# Interface edits in a nanobody designed against 2,3,4,5-tetrahydropyridine-2-carboxylate N-succinyltransferase

The target was 2,3,4,5-tetrahydropyridine-2-carboxylate N-succinyltransferase from Pseudomonadota.

Target sequence: MGIGGVLEPLQANPTIIEDNCFIGARSEVVEGVIVEENSVISMGVYIGQSTKIYNRETGEVTYGRIPAGSVVVSGSLPSACGKYSLYCAVIVKRVDAKTRAKTGINELLRNAE

Starting nanobody, numbered sequentially: EVQLVESGGGLVQPGRSLTLSCAASGFTSGLIISGWYRQAPGKQRELVAAILMILTSYADSVKGRFTISRDNAKNSIYLQMNSLRPEDTALYYCAIHIIVVLLLGRLKKRGYWGQGTQVTVSS

Modelled complex:
């Protein structure tokens, strides 16, 4: 580990998964991605630094960070030309730590088509 | 096709406990919300408890007494009912809602229901 009295590891882009997160089976969070506390990543979700993260409630596309309390699934967005769809991670709901899961689950049940 | 089979209902005295089980088969993928509902005579069906991965939700009337859980290996959903009261008497239904995320984050929901298991709490 150390070289010539220096004991600092070389670290480029760590993956950070904060407290109380759940990462579903067959999901991958790639180096450099941050998953903030109390987030839930469903099964089969891939999140790399170039993966679009689409927030269905706000319409925003972001990269590299899953905000606190996010329920995340895989999804897709149309390409610019509209002829095909591109993979993305979708924040379907954010759950406030103080209100917990009750409001989020009930809203998903109510607001799904 | 999805099939849900409830079990574990029965007649119990107030203050006792009961565990309901729901065996699910035939479903595959999606965001899955599993739940227990109940319907007492003359009343509308109400949500008792729901689970989404590690997230849970309970009706106020059962909070602290009932616990929902899921066993993915057995594809089963459970409702542990403690400190049962006469007002918990109802037909209890297991339900699964499969939520599919469409283009632009639109959600489509499909619900599946069991036939119900009777819980009667009386002296």
């Amino acid at each position: 580990m150390g070289i010539g009295g220096v004991l600092e590891p070389l670290q480029a882009n760590p993956t950070i998964i904060e407290d109380n997160c759940f990462i579903g089976a067959r999901s991958e969070v790639v180096e450099g991605v941050i998953v903030e506390e109390n987030s839930v990543i469903s099964m089969g979700v891939y999140i790399g630094q170039s993966t679009k993260i689409y927030n269905r409630e706000t319409g925003e596309v972001t990269y590299g960070r899953i905000p606190a309390g996010s329920v995340v699934v895989s999804g897709s967005l149309p390409s610019a030309c509209g002829k095909y769809s591109l993979y993305c991670a979708v924040i379907v709901k954010r759950v406030d730590a103080k209100t917990r899961a009750k409001t989020g689950i009930n809203e998903l049940l109510r607001n799904a088509e | 096709e999805v099939q849900l089979v409830e079990s574990g209902g029965g007649l119990v005295q107030p203050g006792r406990s009961l565990t309901l089980s729901c065996a699910a088969s035939g479903f595959t993928s999606g965001l899955i919300i599993s739940g227990w509902y109940r319907q007492a005579p003359g009343k509308q069906r109400e949500l008792v408890a729901a689970i989404l991965m590690i997230l849970t939700s309970y009706a106020d009337s059962v909070k602290g007494r009932f616990t929902i859980s899921r066993d993915n290996a057995k594809n089963s959903i459970y409702l542990q009912m403690n400190s049962l009261r006469p007002e918990d008497t109802a037909l209890y239904y297991c339900a699964i809602h499969i939520i599919v995320v469409l283009l632009l984050g639109r959600l489509k929901k499909r619900g599946y229901w069991g036939q119900g298991t009777q819980v009667t709490v009386s002296s």

All structures and effects on binding were computational predictions, not measurements.

## Round 1: Ile54→Tyr/Leu55→Phe/Ser57→Phe/Lys109→Asn

In the binder's CDR2, Ile54 touched target Phe22 and Val40, Leu55 target Val40 and Ala101, and Ser57 target Lys102 and Ile105. CDR3 Lys109 hydrogen-bonded to the backbone of target Leu109 and Glu113. After these edits, the binder showed a large loss in predicted affinity relative to the starting design. No reliable complex emerged, perhaps because three new rings crowded CDR2.

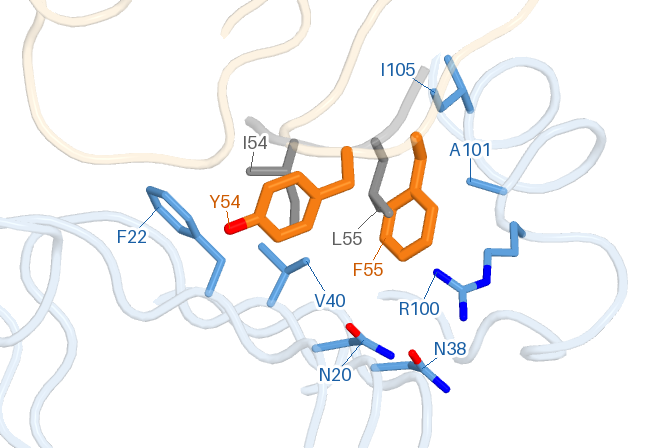
Leu55→Phe/Ile54→Tyr beside target Phe22, Val40 and Ala101, with old side chains gray, new ones orange and target residues blue. The close-ups each come from a single predicted structure, whose polar contacts are dashed; a bond that most other predictions lack is treated as absent in the text.

## Round 2: Leu52→Pro/His97→Phe/Leu103→Phe/Leu107→Asp

Binder Leu52 and His97 met target Ile105 and Leu109, respectively, while Leu103 lay along target Ser76 to Pro78 and Leu107 against target Arg56 and Ala112. Set against the starting design, the variant had far inferior predicted binding. Its placement was uncertain. Proline may have distorted CDR2, or aspartate may have been costly to bury.

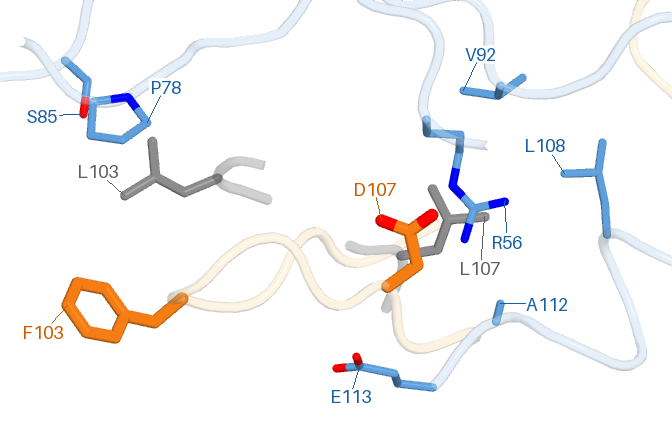
Leu107→Asp/Leu103→Phe, overlaid on the earlier pose, near target Arg56, Pro78 and Ala112.

## Round 3: Leu52→Thr

Threonine replaced CDR2 Leu52, which rested on Ile105 of the target helix. According to the model, this edit likely diminished binding greatly. The binder could not be placed with confidence, suggesting that a shorter, more polar side chain could not supply leucine's hydrophobic packing.

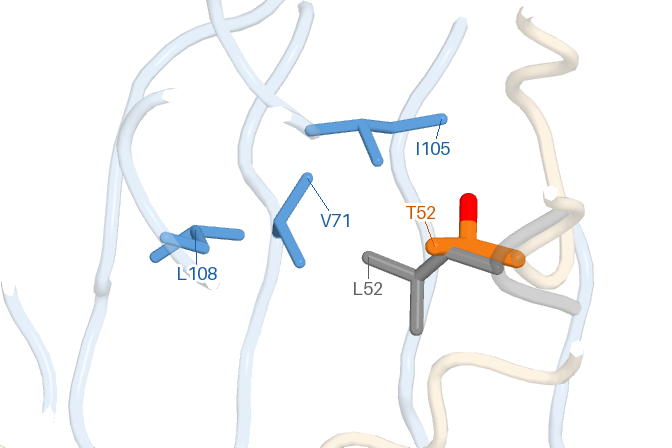
Leu52→Thr beside target Val71, Ile105 and Leu108.

## Round 4: Met53→Ala/Leu55→Met

Binder Met53 touched target Phe22, Val40 and Ser42, and Leu55 touched target Val40 and Ala101. Upon editing, the complex was predicted to form more readily, and this variant became the best design so far.

Ala53 still met target Phe22 and Val40, while Met55 lay against target Val95 and Ala101. In CDR1, Phe27 reached target Met43, Gly30 formed a backbone hydrogen bond with it, and Leu31 met target Ser42. Binder Ile54 left target Phe22 and Val40. Removing bulk at position 53 may have let CDR1 settle closer, although neither edit was tested alone.

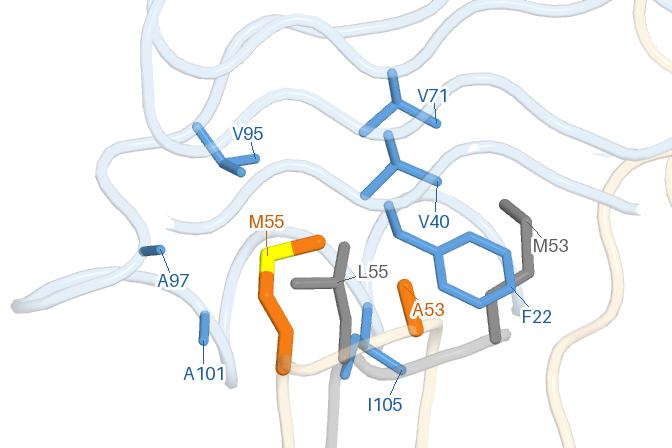
Leu55→Met/Met53→Ala among target Phe22, Val40, Val95 and Ala101.

## Round 5: Ser57→Thr

Binder Ser57 lay against target Lys102. After the change to threonine, predicted affinity was about level with the best design so far, and the edit was not kept. Thr57 met target Ile105 instead, while binder Tyr58 lost its hydrogen bond to target Lys102, possibly an even exchange.

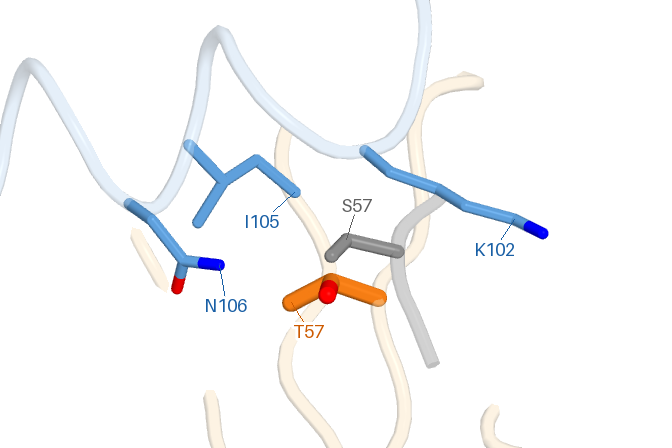
Ser57→Thr beside target Lys102, Ile105 and Asn106.

## Round 6: Ser29→Trp/Ile99→Met/Arg106→Lys/Leu107→Trp

Binder Ser29 and Arg106 only grazed target Met43 and Glu113, respectively. Ile99 contacted target Leu108 and Ala112, and Leu107 target Arg56, Val92 and Ala112. Compared with the best design so far, the variant's computed binding was much inferior. No dependable arrangement was found; tryptophan may have been too large for the space around position 107.

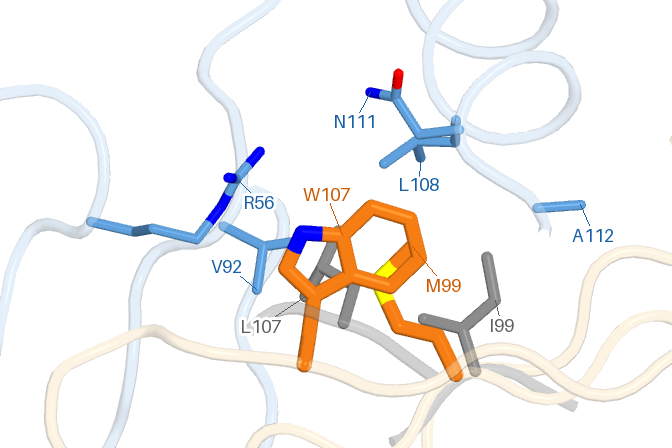
Leu107→Trp/Ile99→Met near target Arg56, Val92, Leu108 and Ala112.

## Round 7: Ala53→Asp/Ser57→Ala

Binder Ala53 sat on target Phe22 and Val40, and Ser57 on target Lys102. The model indicated that the pair likely weakened binding severely. It gave no trustworthy complex. A carboxylate on that hydrophobic patch was a plausible cause, though its effect was not isolated.

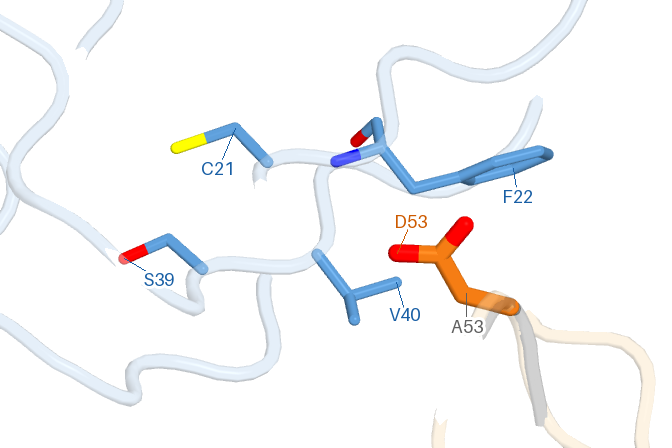
Ala53→Asp, superposed on the earlier pose, beside target Phe22 and Val40.

## Round 8: Ala53→Met/Ile99→Leu

Binder Ala53 contacted target Phe22 and Val40, and Ile99 target Leu108 and Ala112. With both edited, the complex was expected to form far less readily than with the best design so far.

Leu99 kept the same partners. Met53 regained target Ser42, but the CDR1 contacts acquired in round 4 disappeared. This reversal supported the idea that a long side chain at position 53 held CDR1 away, although Leu99 may also have contributed.

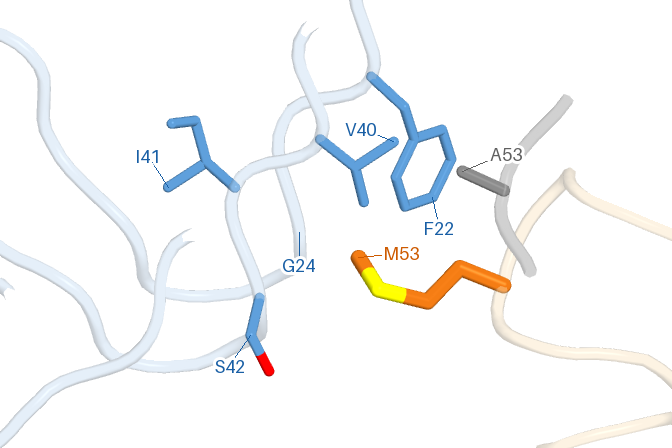
Ala53→Met beside target Phe22, Val40 and Ser42.

## Round 9: Phe27→Val/Leu52→Trp

Binder Phe27 leaned on target Met43, and Leu52 on target Val40 and Ile105. After these edits, predicted affinity fell far below that of the best design so far. The binding geometry was unresolved. Valine may have been too short to reach its partner, or tryptophan too bulky to fit.

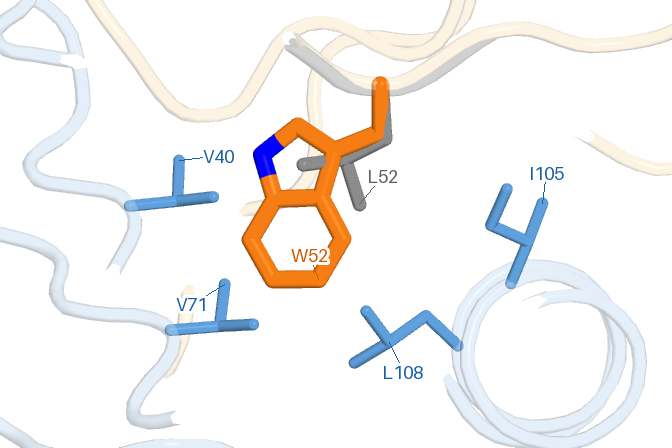
Leu52→Trp, placed on the earlier pose, among target Val40, Val71 and Ile105.

## Round 10: Ser29→Phe/Leu31→Phe

In CDR1, Ser29 brushed target Met43, while Leu31 nestled among target Ser42, Val71 and Val73. Against the best design so far, modelled binding was far inferior. No credible docking resulted, possibly because the rings prevented CDR1 from lying close to the target.

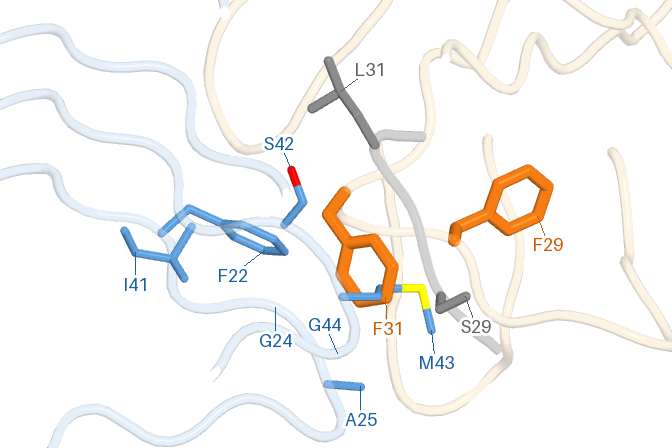
Leu31→Phe/Ser29→Phe, overlaid on the earlier pose, near target Phe22, Ser42 and Met43.

## Round 11: Ser29→Asn/Gly30→Tyr

Binder Ser29 lay at the edge of target Met43, with which Gly30 shared a backbone hydrogen bond. By the model's account, the edits likely reduced binding sharply. The binder's position was uncertain; that close backbone approach may have depended on glycine's small size and flexibility.

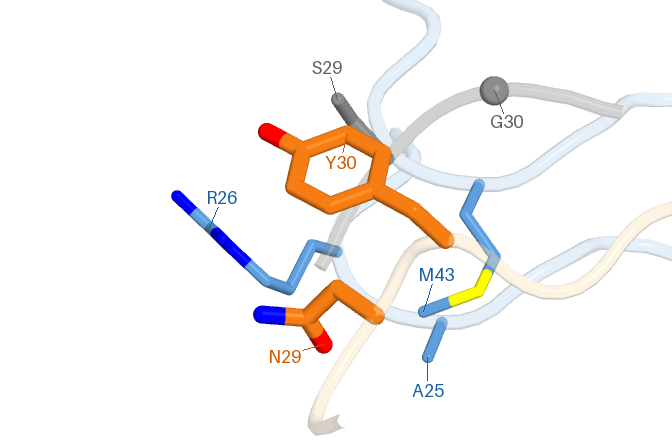
Gly30→Tyr/Ser29→Asn, superposed on the earlier pose, beside target Ala25, Arg26 and Met43.

## Round 12: Ala50→Pro/Ile99→Trp/Val101→Ile/Leu107→Glu

Binder Ala50 skimmed target Ile105. In CDR3, Ile99 met target Leu108 and Ala112, Val101 target Val73 and Val90, and Leu107 target Arg56, Val92 and Ala112. Upon editing, the complex was predicted to form much less readily. With no reliable structure, backbone strain, added bulk and buried charge all remained possible causes.

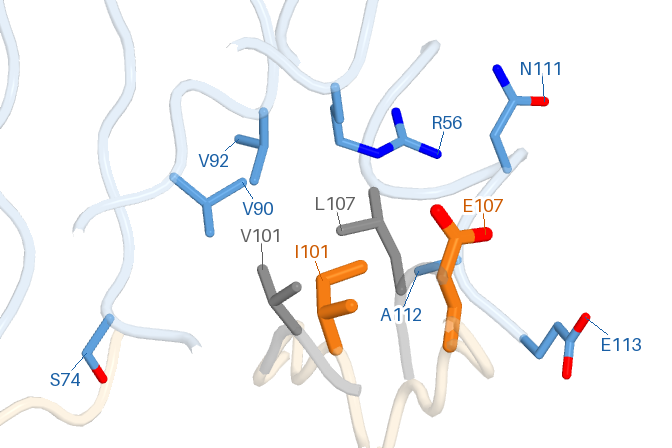
Val101→Ile/Leu107→Glu, placed on the earlier pose, near target Arg56, Val90 and Val92.

## Round 13: Ala53→Gly/Ser57→Thr/Val100→Glu/Leu104→Gly

Binder Ala53 touched target Phe22 and Val40, and Ser57 target Lys102. Val100 grazed target Val73, and Leu104 had no consistent partner. After the edits, the binder showed approximate parity in predicted affinity with the best design so far, which was retained.

Gly53 only brushed its patch, Thr57 added target Ile105, and neither Glu100 nor Gly104 engaged steadily. Binder Tyr58 again lost its hydrogen bond, while framework Asn72 gained target Phe22. Positions 100 and 104 appeared tolerant, probably because they contributed little to the interface.

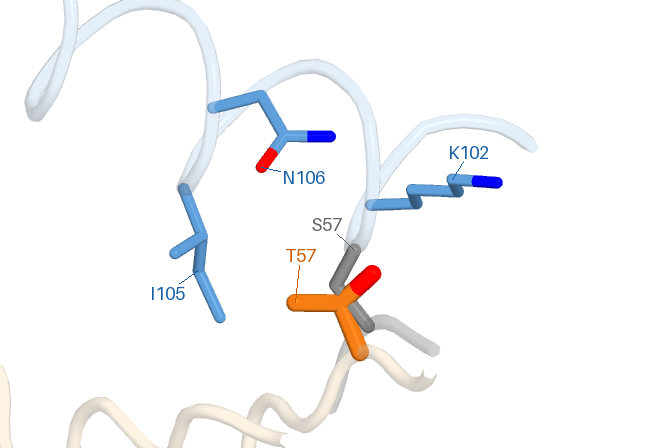
Ser57→Thr near target Lys102, Ile105 and Asn106.

## Round 14: Ile54→Phe

Phenylalanine replaced binder Ile54, which lay against target Asn20. Set against the best design so far, the variant had superior predicted binding and was carried forward. Phe54 met target Phe22, suggesting that an aromatic ring covered this aromatic loop residue better than a branched aliphatic chain could.

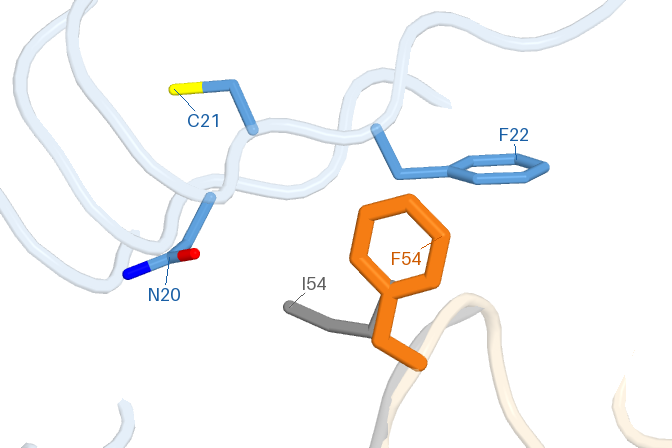
Ile54→Phe beside target Asn20, Cys21 and Phe22.

## Round 15: Ser34→Met/Ser57→Thr/Leu103→Pro/Gly105→Leu

Binder Ser34 had no stable target partner, Ser57 touched target Lys102, and Leu103 touched target Leu77 and Pro78. The Gly105 backbone hydrogen-bonded to target Arg56. According to the model, the combination likely enhanced binding, and all four edits were kept.

Leu105 preserved the hydrogen bond and added packing against target Tyr54 and Leu77. Thr57 shifted to target Ile105, while Met34 and Pro103 made no lasting target contact. Leucine plausibly filled a hydrophobic space that glycine had left open, but the gain could not be assigned to one edit.

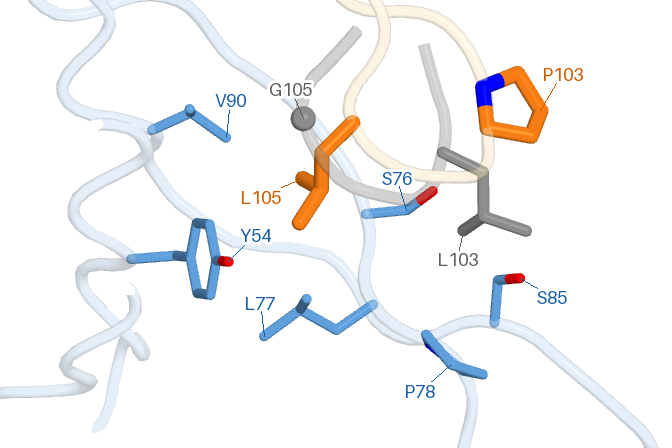
Gly105→Leu/Leu103→Pro near target Tyr54, Leu77 and Pro78.

## Round 16: Val101→Ala/Leu107→Ala

Binder Val101 covered target Val73, Gly75 and Val90. Leu107 met target Arg56, Val92 and Ala112, with a backbone hydrogen bond to target Glu113. Upon truncation of both, the complex was computed to form far less readily.

The alanines made only glancing contacts, and binder Arg106 lost its salt bridge to target Glu113. One or both larger side chains probably anchored CDR3 on this hydrophobic surface.

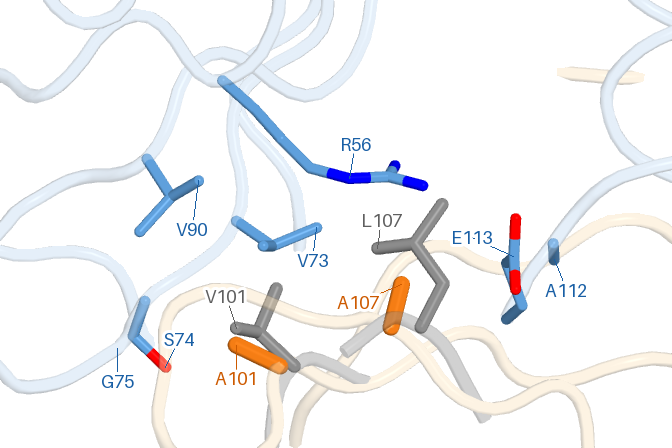
Val101→Ala/Leu107→Ala among target Arg56, Val73, Val90 and Ala112.

## Round 17: Val100→Tyr

Binder Val100 scarcely reached target Val73. After the change to tyrosine, expected affinity roughly matched the best design so far, and the edit was not adopted. Tyr100 found no regular partner, consistent with a peripheral position, although binder Leu31 regained target Val73.

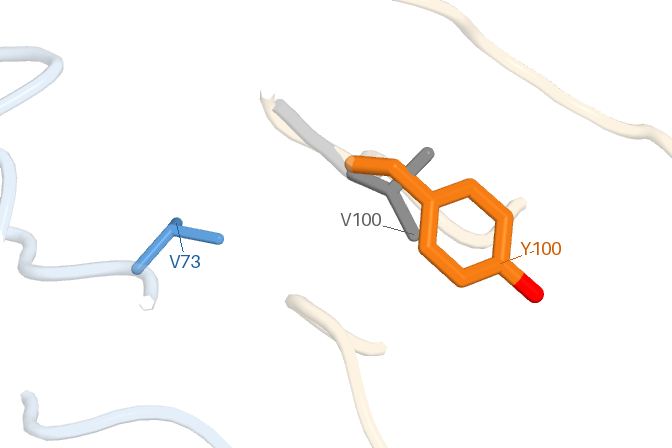
Val100→Tyr beside target Val73.

## Round 18: Ala53→Met/Phe54→Thr/Ile99→Leu/Lys109→Arg

Binder Ala53 and Phe54 shared target Phe22, Ile99 met target Leu108 and Ala112, and Lys109 engaged target Leu109, Ala112 and Glu113. Compared with the best design so far, the variant's predicted binding was far inferior. It could not be positioned reliably. Restoring bulk at position 53 and removing the ring at 54 may have undone earlier gains.

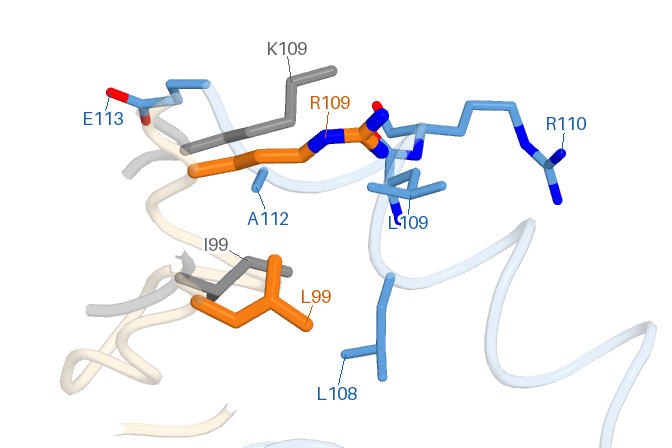
Lys109→Arg/Ile99→Leu, overlaid on the earlier pose, near target Leu108, Leu109 and Glu113.

## Round 19: Thr28→Ile/Val100→Leu/Arg106→Glu/Leu107→Ile

Binder Thr28 touched target Arg26, and Val100 brushed target Val73. Arg106 formed a salt bridge with target Glu113, and Leu107 lay against target Arg56, Val92 and Ala112. The model indicated that the edits likely diminished binding greatly.

Ile28 hydrogen-bonded to target Arg26 through its backbone and met target Met43, but Leu100 and Glu106 had no steady partners. Ile107 lost target Val92 and the backbone bond to target Glu113, while binder Leu105 lost its bond to target Arg56. Charge repulsion and altered branching may together have loosened CDR3.

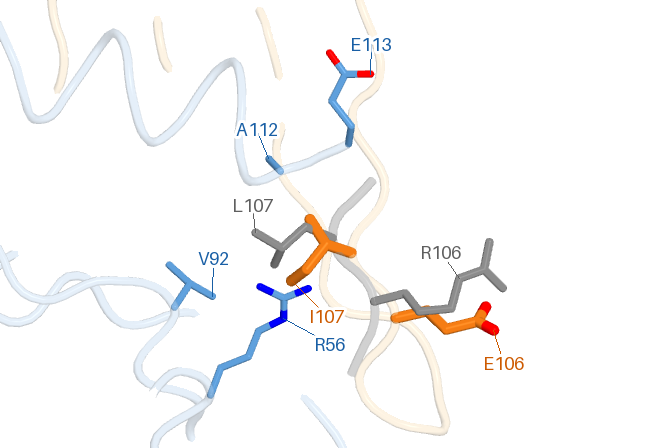
Leu107→Ile/Arg106→Glu beside target Arg56, Val92, Ala112 and Glu113.

## Final design: Ser34→Met/Met53→Ala/Ile54→Phe/Leu55→Met/Ser57→Thr/Leu103→Pro/Gly105→Leu

The best design overall combined the edits of rounds 4, 14 and 15. Its predicted binding was far better than that of the starting design, and its interface was modelled with moderate confidence.

Final sequence: EVQLVESGGGLVQPGRSLTLSCAASGFTSGLIIMGWYRQAPGKQRELVAAILAFMTTYADSVKGRFTISRDNAKNSIYLQMNSLRPEDTALYYCAIHIIVVLPLLRLKKRGYWGQGTQVTVSS

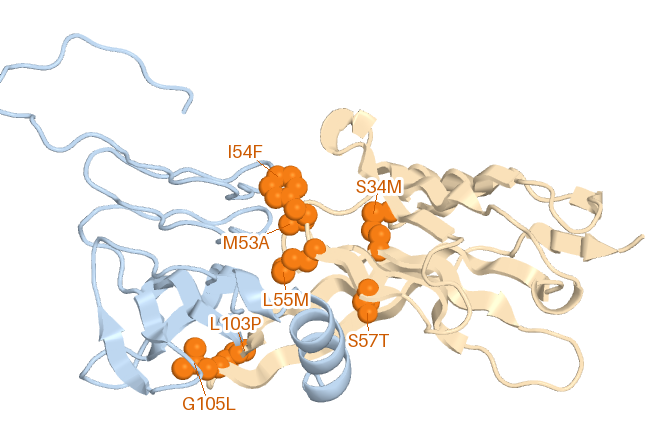
The whole final complex, with the target pale blue, the binder pale orange and side chains that differ from the start as orange spheres.

## What the predictions favored

In CDR2, the predictions favored leucine at 52 against target Val40 and Ile105, and phenylalanine at 54 against target Phe22; single edits supported both. Combined edits pointed to a small, uncharged residue at 53, which apparently let binder Phe27, Gly30 and Leu31 approach target Ser42 and Met43. Binder Met55 and Thr57 lay along the target helix, although threonine alone brought no predicted gain.

In CDR3, the favored design placed medium-sized aliphatic side chains on hydrophobic surfaces: Ile99 on target Leu108, Val101 on target Val73 and Val90, Leu105 on target Tyr54 and Leu77, and Leu107 on target Val92 and Ala112. Target Glu113 was held by a salt bridge from binder Arg106 and by the backbones of Leu107 and Lys109. Binder positions 100 and 104 tolerated very different side chains.

The predictions argued against replacing binder Leu52 or Leu107, since every such variant fared far worse, though Leu107 was never edited alone. On the evidence of combined edits, they also disfavored aromatic bulk at binder positions 29 to 31, a long or acidic residue at 53, truncation at 101 and charge reversal at 106.